# Designing a small helical binder against a DUF427 domain-containing protein

The residue that stands out on this target, a bacterial DUF427 domain-containing protein, is a tryptophan, the only one in the binding site. It sits on a strand among tyrosines, charged side chains and a histidine, with loops on either side. A binder here has to satisfy polar groups and cover greasy surface at once. Everything said about binding below comes from computed structure predictions, not from experiments.

Target sequence: MTQGHTITIDKSGERVRVVRDGQILAESDRALVLRETGCPPRYYLPPEDVRLDLLAASDTHTHCPFKGTASYWSLPGAADLAWAYPDPKPGVAEIKDHLCFYDVEVF

Starting binder, 76 residues: GQPEEEELSEEQVRELFRRFLEAYLEENGKSPEDLTEEEIDTFFNDFRGYQRQDFGPSYAAISFEFLRAFLEEALP

The predicted pose of the binder on its target:
């Protein structure tokens, strides 16, 4: 059915930082990099490395048949800038509760 | 910019849409003819969220009219 669609997850080995308006929202040496057919790579950060106290949980949810149902977080002026999969599909179980942001710095 | 570096051709969008739709229907045990208008709206929002996650917030501007044309092409 979706034989041409693959997802792999690896430990990045890089330092990843998320900065917005001069504020560090996240910084991690333990990011996972998710690679998906037809998509750019995305970094998923452990929640312990994210300033969740600075973010507002959103009512937005979107379902992906490959990864599961995403929950989102916002800032004023930046709706739904981050997401996570609290109950991911078995093939991507490794990213459970890891947060992904649109823009990251990679070192 | 970064958003401009991730632009997809129409054909690439159609390929992602087809794979996403096929997986979505299989997950729910449905064929395209079984979807209600509410389910189609939910599916379109989910696909736009999937695209927005991977290609940036500007990509979420794909209209439901455009996506409906893809869906109608996929129906028997």
């Amino acid at each position: 059915m979706t034989q041409g669609h693959t997802i792999t997850i690896d430990k990045s080995g890089e330092r990843v930082r998320v900065v917005r308006d001069g504020q560090i929202l996240a910084e991690s040496d333990r990011a996972l990099v998710l690679r998906e057919t037809g998509c750019p790579p995305r970094y998923y950060l452990p929640p312990e490395d994210v300033r969740l106290d600075l973010l507002a949980a959103s009512d937005t949810h979107t379902h992906c048949p490959f990864k599961g149902t995403a929950s989102y977080w916002s800032l004023p002026g930046a709706a739904d800038l981050a997401w996570a999969y609290p109950d991911p599909k078995p093939g991507v179980a490794e990213i459970k509760d890891h947060l992904c942001f649109y823009d990251v710095e990679v070192f | 910019g970064q958003p401009e570096e991730e632009e997809l051709s129409e054909e690439q969008v159609r390929e992602l849409f087809r794979r996403f739709l096929e997986a979505y229907l299989e997950e729910n045990g449905k064929s395209p003819e079984d979807l209600t208008e509410e389910e189609i709206d939910t599916f379109f929002n989910d696909f736009r969220g999937y695209q927005r996650q991977d290609f940036g917030p500007s990509y979420a501007a794909i209209s439901f009219e455009f996506l409906r044309a893809f869906l109608e092409e996929a129906l028997p």

That tryptophan is the target's W83. In the starting model, the binder's helix 2 reached it through Q53, while helix 1 lay across the target's H63, C64 and P65. Each variant below was made on the working design, meaning the best one so far.

## Helix 2, from Y102 to E36

Taken alone, the R52K variant was predicted to bind about as tightly as the working design, which stayed as it was. R52 sits on helix 2, where it hydrogen-bonded to the target's Y102 and rested against it. K52 only grazed that tyrosine, and two small contacts elsewhere went too (E22 with the target's M1, F55 with its C39). Lysine keeps arginine's positive charge, which may be why so little changed overall.

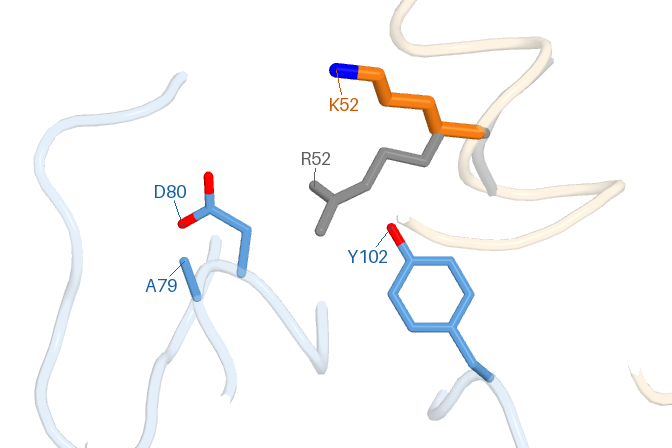
R52K beside the target's A79, D80 and Y102, with the old side chain in gray, the new one in orange and the target's residues in blue. Here and below, any dashes link polar atoms that lie close in one sampled model; the description keeps to bonds found in a majority of the models.

Re: D54N on this binder, the prediction was tighter binding, and N54 was carried forward. D54, also on helix 2, had its negative charge close to the target's E36, another negative charge. It also touched the target's C39 and P40, and its backbone hydrogen-bonded to R42. N54 kept the C39 contact and the backbone bond but lost P40. Asparagine is close to aspartate in size but neutral, so relief of the repulsion with E36 is the likely reason.

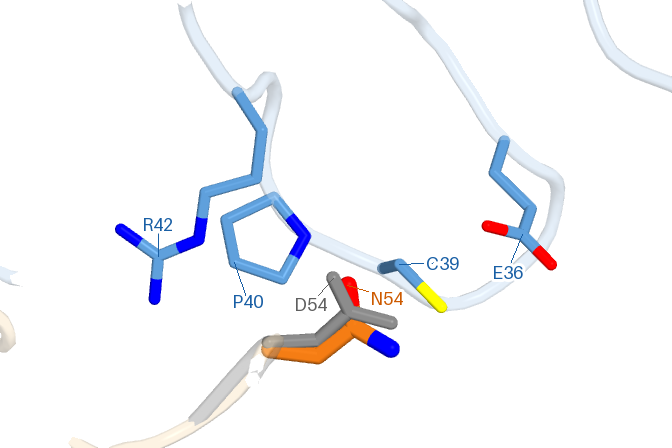
D54N near the target's E36, C39, P40 and R42.

## The N-terminal loop and helix 1

Under the Q2L/E27A variant, interaction with the target was predicted to be disfavoured, and the working design stayed. Q2, in the N-terminal loop, had no lasting contact with the target before or after. E27, on helix 1, had hydrogen-bonded to the target's H63, touched P65 and formed a salt bridge with K89. A27 did none of this. The binder also settled differently, with F20 leaving C64 and R19 leaving H5, while F66 and F70 picked up new contacts. Alanine has no charge to offer K89, which probably hurt, though the two changes weren't separated.

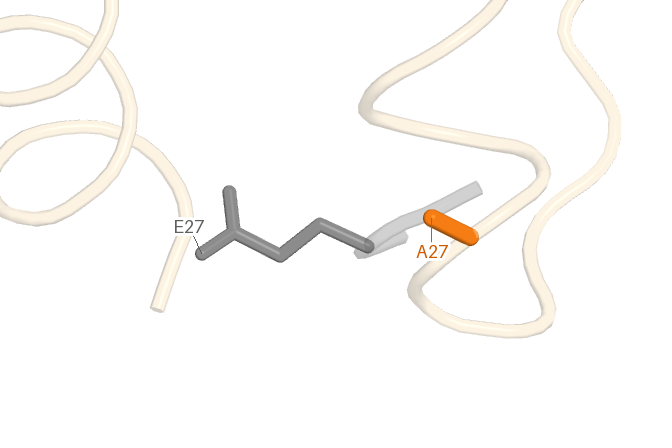
E27A, with the old binder laid onto the new pose and no target residue close enough to be drawn.

With P3N in place, the binder was predicted to bind plausibly the same, so the change was not kept. P3 is in the N-terminal loop and had no lasting contact with the target. N3 came just within reach of the target's P40 and R42. So light a touch at the edge of the interface would be expected to count for little.

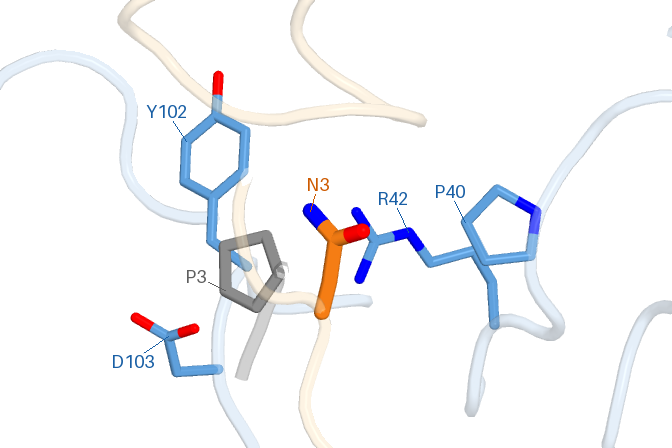
P3N with the target's P40, R42, Y102 and D103.

In this model, R19V/A74M appeared to leave the binder better at binding the target, and both changes joined the working design. R19, on helix 1, had hydrogen-bonded to the target's H5 and lain against it. V19 gave up the hydrogen bond but still covered H5 and gained F66. A74, on helix 4, touched nothing on the target, and neither did M74. Nonpolar valine suits a neighbour like F66, which may be part of the gain, but the pair was only tried together.

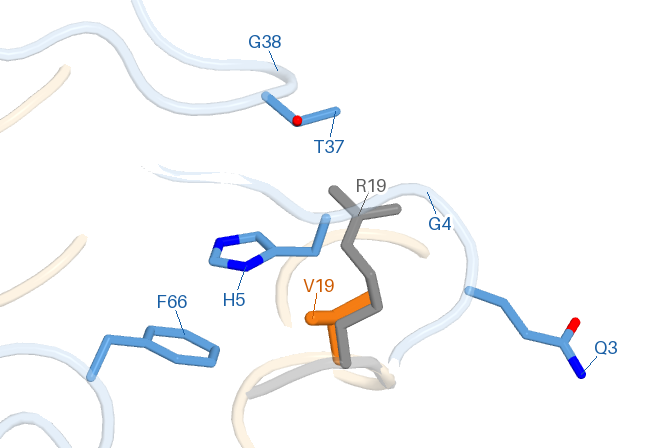
R19V among the target's Q3, G4, H5, T37, G38 and F66.

## G49 over T62 and Y72

Taken alone, the G49W variant was predicted to bind about as tightly as the working design, which was left unchanged. G49, on helix 2, just brushed the target's T62 and Y72. W49 spread over T60, T62, Y72 and D80. That is a lot of new contact for no predicted gain, and the contacts don't say what offset it.

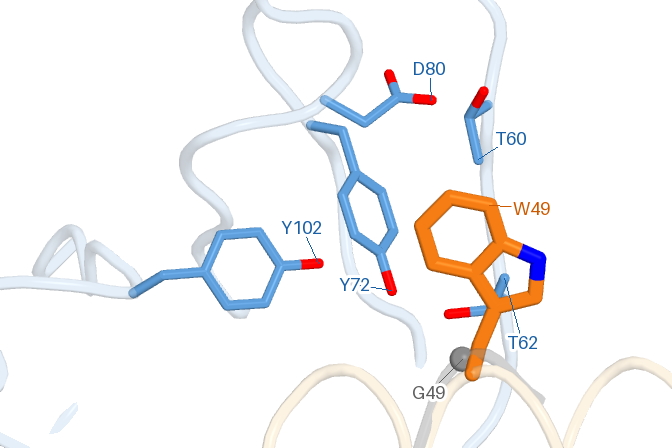
G49W with the target's T60, T62, Y72, D80 and Y102.

Re: G49V on this binder, the prediction was much looser binding, and glycine stayed. Here the modelling didn't settle on a reliable placement, so there are no new contacts to read for V49. Size alone can't be the explanation, because the far larger tryptophan was tolerated at the same position. The reason stays open.

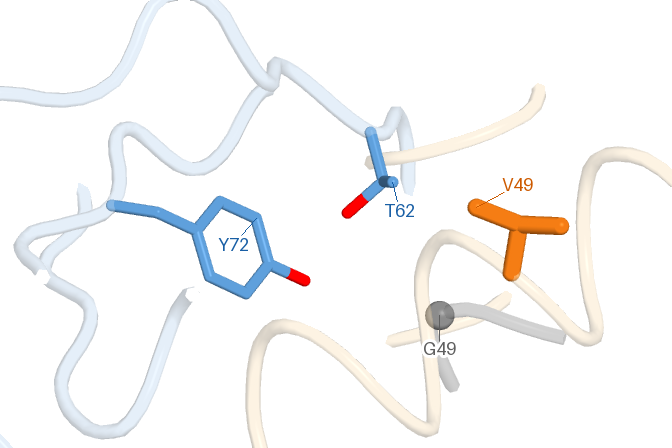
G49V laid onto the earlier design's pose, with the target's T62 and Y72.

## F20 and the far side of the interface

Under the F20L/R52Y variant, interaction with the target was predicted to be strongly disfavoured, and neither change was kept. F20, on helix 1, had covered the target's C64 and P65. L20 met H5 instead. R52, which in the current working design formed a salt bridge with the target's D80 and lay against Y102, became a tyrosine touching T60, T62, Y72 and D80, with hydrogen bonds to D80 and, through its backbone, to Y102. Meanwhile E27 lost its contacts with H63. The smaller leucine may have left C64 and P65 poorly covered, but the changes came as a pair, so neither can be blamed alone.

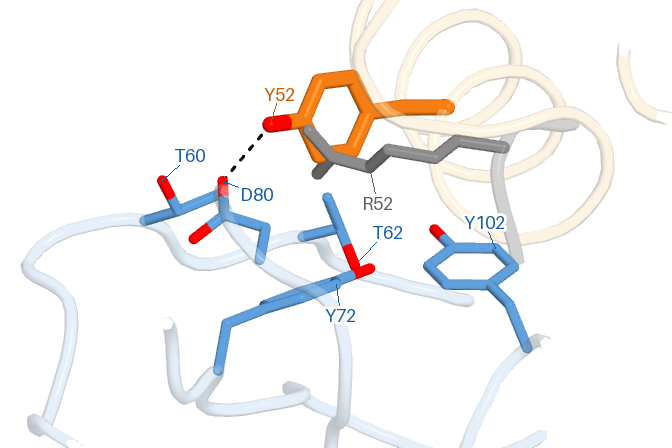
R52Y with the target's T60, T62, Y72, D80 and Y102.

With F20Y/P57G in place, the binder was predicted to bind the target far worse, and the working design stood. F20 was still the residue over the target's C64 and P65, and P57, at helix 3, lay against Y102. With both replaced, no trustworthy pose emerged, so the fate of those contacts is unknown. Tyrosine adds a polar hydroxyl to a side chain that sat on mostly nonpolar surface, which may matter, but the glycine could equally be responsible.

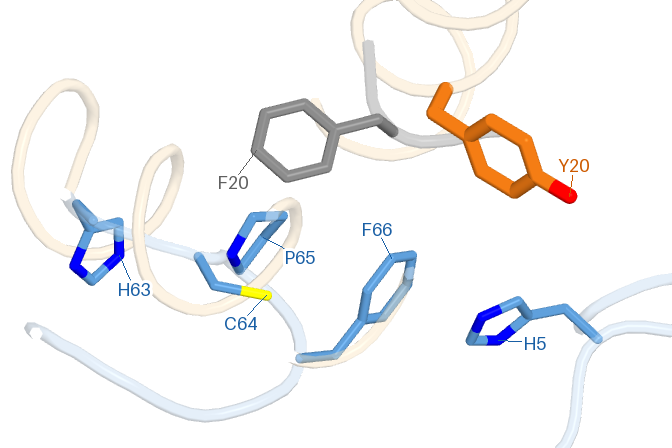
F20Y laid onto the earlier design's pose, near the target's H5, H63, C64, P65 and F66.

## Q53 and R52, around W83 and D80

In this model, Q53R appeared to leave the binder worse at binding the target, so glutamine stayed. Q53, on helix 2, hydrogen-bonded to the target's Y72, W83 and Y85, lay against W83, and held R42 through its backbone. R53 kept the backbone bond, the bonds to Y72 and Y85 and the contact with W83. It gained a hydrogen bond to T62 but lost the one to W83. Arginine is larger and charged, and that probably suits this spot less well than a neutral side chain.

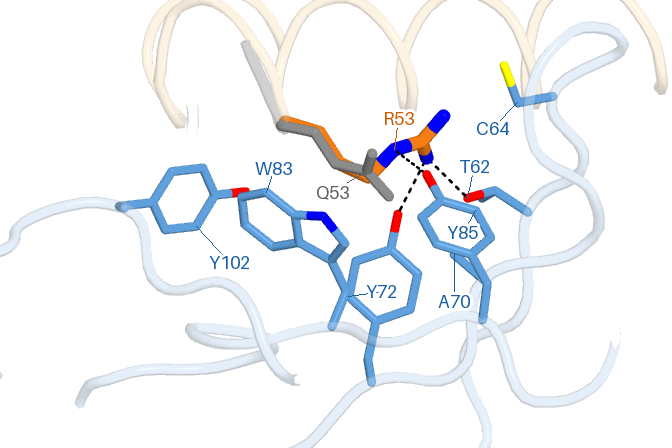
Q53R with the target's T62, C64, A70, Y72, W83, Y85 and Y102.

Taken alone, the R52E variant was predicted to bind far less tightly than the working design, which kept its arginine. R52 had its salt bridge to the target's D80 and its contact with Y102. With E52 the model found no dependable pose, so the new contacts can't be read. Glutamate reverses the charge and would put a negative group near negative D80, a likely source of trouble. Lysine, which keeps the positive charge, had made little difference.

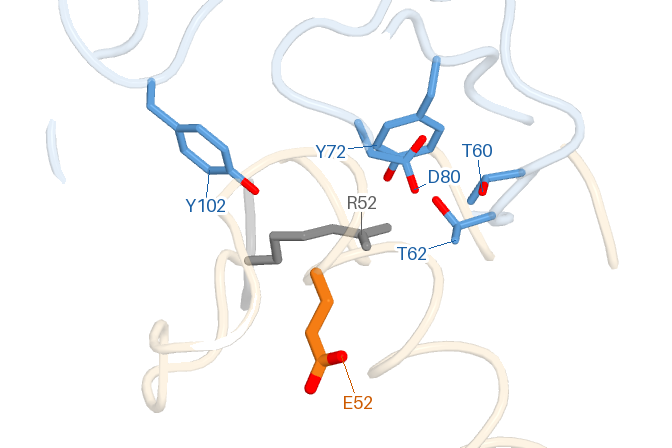
R52E laid onto the earlier design's pose, with the target's T60, T62, Y72, D80 and Y102.

Re: Q53N/N54D on this binder, the prediction was looser binding, and both positions stayed as they were. N53 kept the backbone bond to the target's R42 and the hydrogen bond to Y72, but lost those to W83 and Y85. D54 brought back the negative charge near E36, while still touching C39 and holding R42 through its backbone. Asparagine's shorter side chain and the returning repulsion could each have contributed, and this variant can't tell them apart.

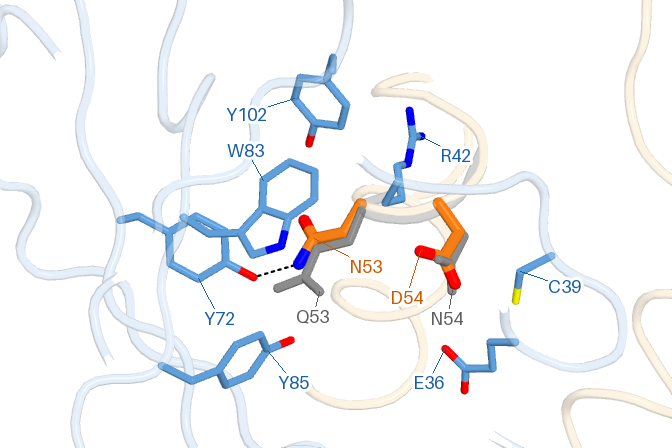
Q53N/N54D with the target's E36, C39, R42, Y72, W83, Y85 and Y102.

## Helix 1, between K89 and the G38 loop

Under the E27F variant, interaction with the target was predicted to be disfavoured, and E27 stayed. The glutamate had its hydrogen bond to the target's H63, its contact with P65 and its salt bridge to K89. F27 only lay against K89, and nearby Y24 lost P65. An uncharged ring can't replace a salt bridge, which probably explains the loss.

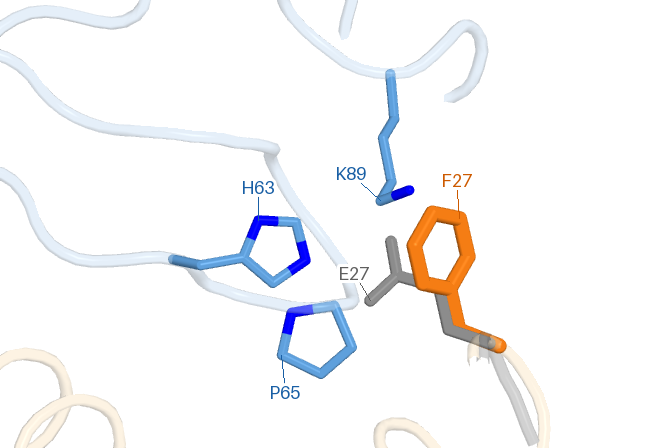
E27F with the target's H63, P65 and K89.

With L16H in place, the binder was predicted to bind the target better, and H16 was carried forward. L16, on helix 1, had only skimmed the target's T37, G38 and C39. H16 touched even less, brushing G38 alone. The contacts don't account for the improvement.

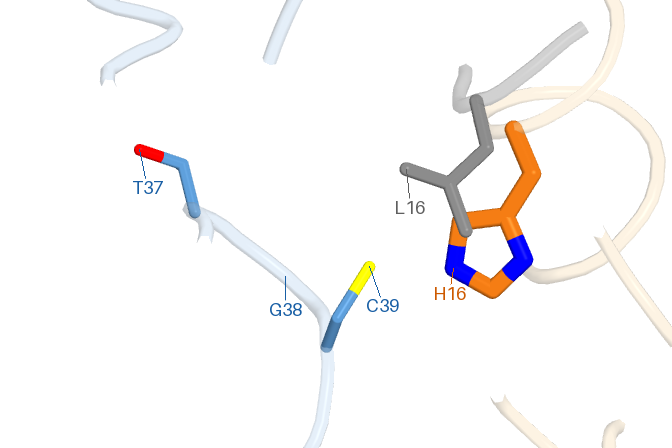
L16H with the target's T37, G38 and C39.

In this model, F20K appeared to leave the binder much worse at binding the target, and phenylalanine stayed. K20 gave up C64 and P65 but gained plenty: a salt bridge with the target's E36, hydrogen bonds to H5 and to the backbone of T37, and contact with F66. The binder moved as well, and E27 lost its hydrogen bond to H63. A charged side chain is a poor substitute for a greasy ring over C64 and P65, and the new polar bonds apparently didn't make up for it.

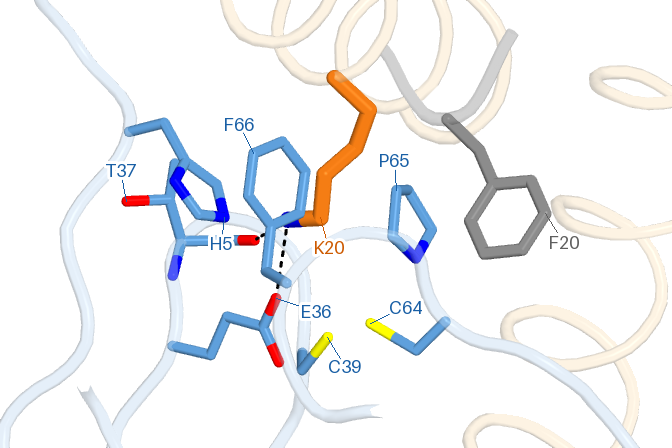
F20K with the target's H5, E36, T37, C39, C64, P65 and F66.

Taken together, the E15D/E27K changes were predicted to make the binder hold the target less tightly than the working design, which stayed as it was. E15, on helix 1, had just reached the target's M1, and D15 lost even that. K27 still hydrogen-bonded to H63 but lost P65, and its positive charge now faced positive K89. That repulsion is the likelier problem, though the two changes weren't tested apart.

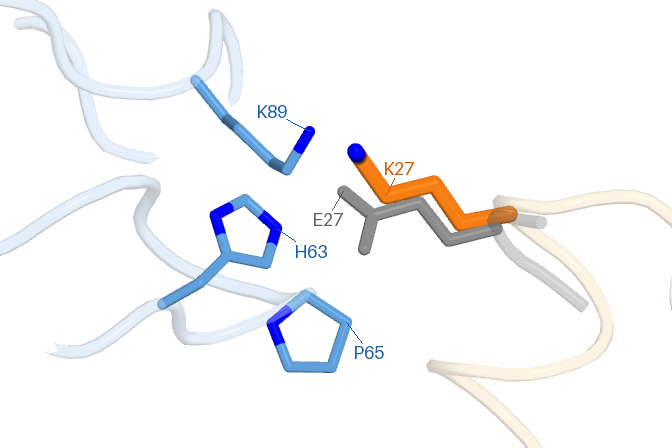
E27K with the target's H63, P65 and K89.

## D46 at the H63 strand

Re: D46T on this binder, the prediction was looser binding, and the aspartate stayed. D46, on helix 2, touched the target's T62 and H63 and hydrogen-bonded to the backbone of H63. T46 kept only the contact with H63. Other residues shifted too: H16 gained a hydrogen bond to the backbone of G38, while F20 lost C64 and Y24 lost P65. Threonine lacks aspartate's charge, which may be why the bond to H63 wasn't replaced.

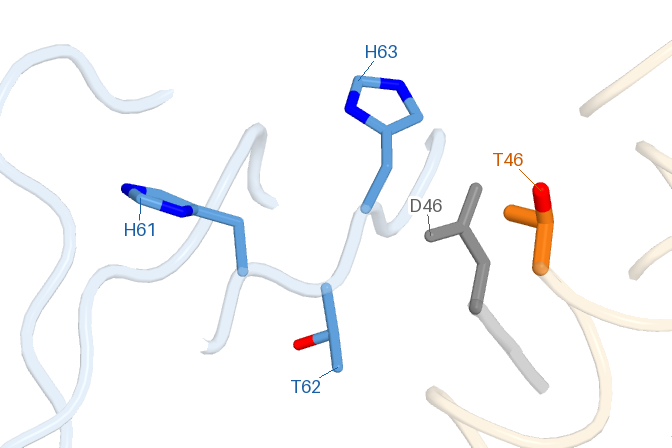
D46T with the target's H61, T62 and H63.

The overall best is therefore the working design carrying D54N, R19V, A74M and L16H. It was predicted to bind far better than the starting binder, with a confidently modelled interface.

Final design: GQPEEEELSEEQVREHFRVFLEAYLEENGKSPEDLTEEEIDTFFNDFRGYQRQNFGPSYAAISFEFLRAFLEEMLP

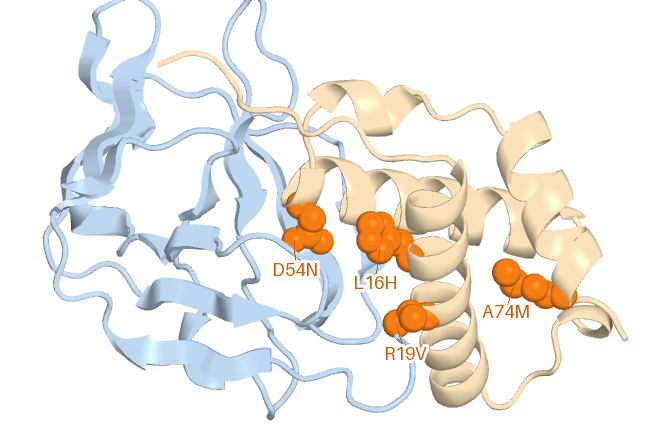
The whole final complex, with the target in pale blue, the binder in pale orange and the side chains that differ from the start as orange spheres.

## What this target wants from a binder

The predictions favor a large nonpolar ring at position 20, over the target's C64 and P65. Lysine alone was predicted to be far worse there, and leucine and tyrosine fared no better, though each came with a second change. Position 27 favors glutamate, which serves H63 and K89 together. Phenylalanine alone was predicted to weaken binding, as were the variants that included alanine or lysine. Position 46 favors aspartate for its bond to the H63 backbone.

On helix 2, position 53 favors glutamine, neutral and long enough to reach Y72, W83 and Y85. Position 52 favors a positive charge near D80, and glutamate there is one to avoid. Position 54 favors neutral asparagine over aspartate because E36 is close by. G49 is best left alone, since tryptophan brought no predicted gain and valine a large predicted loss.

Valine at 19 and histidine at 16 are worth keeping, but with less certainty about why: the first arrived with A74M, and the second has no clear explanation in its contacts. Extra contacts are also a poor guide by themselves. G49W, F20K and F20L/R52Y all gained some, and none was predicted to bind better.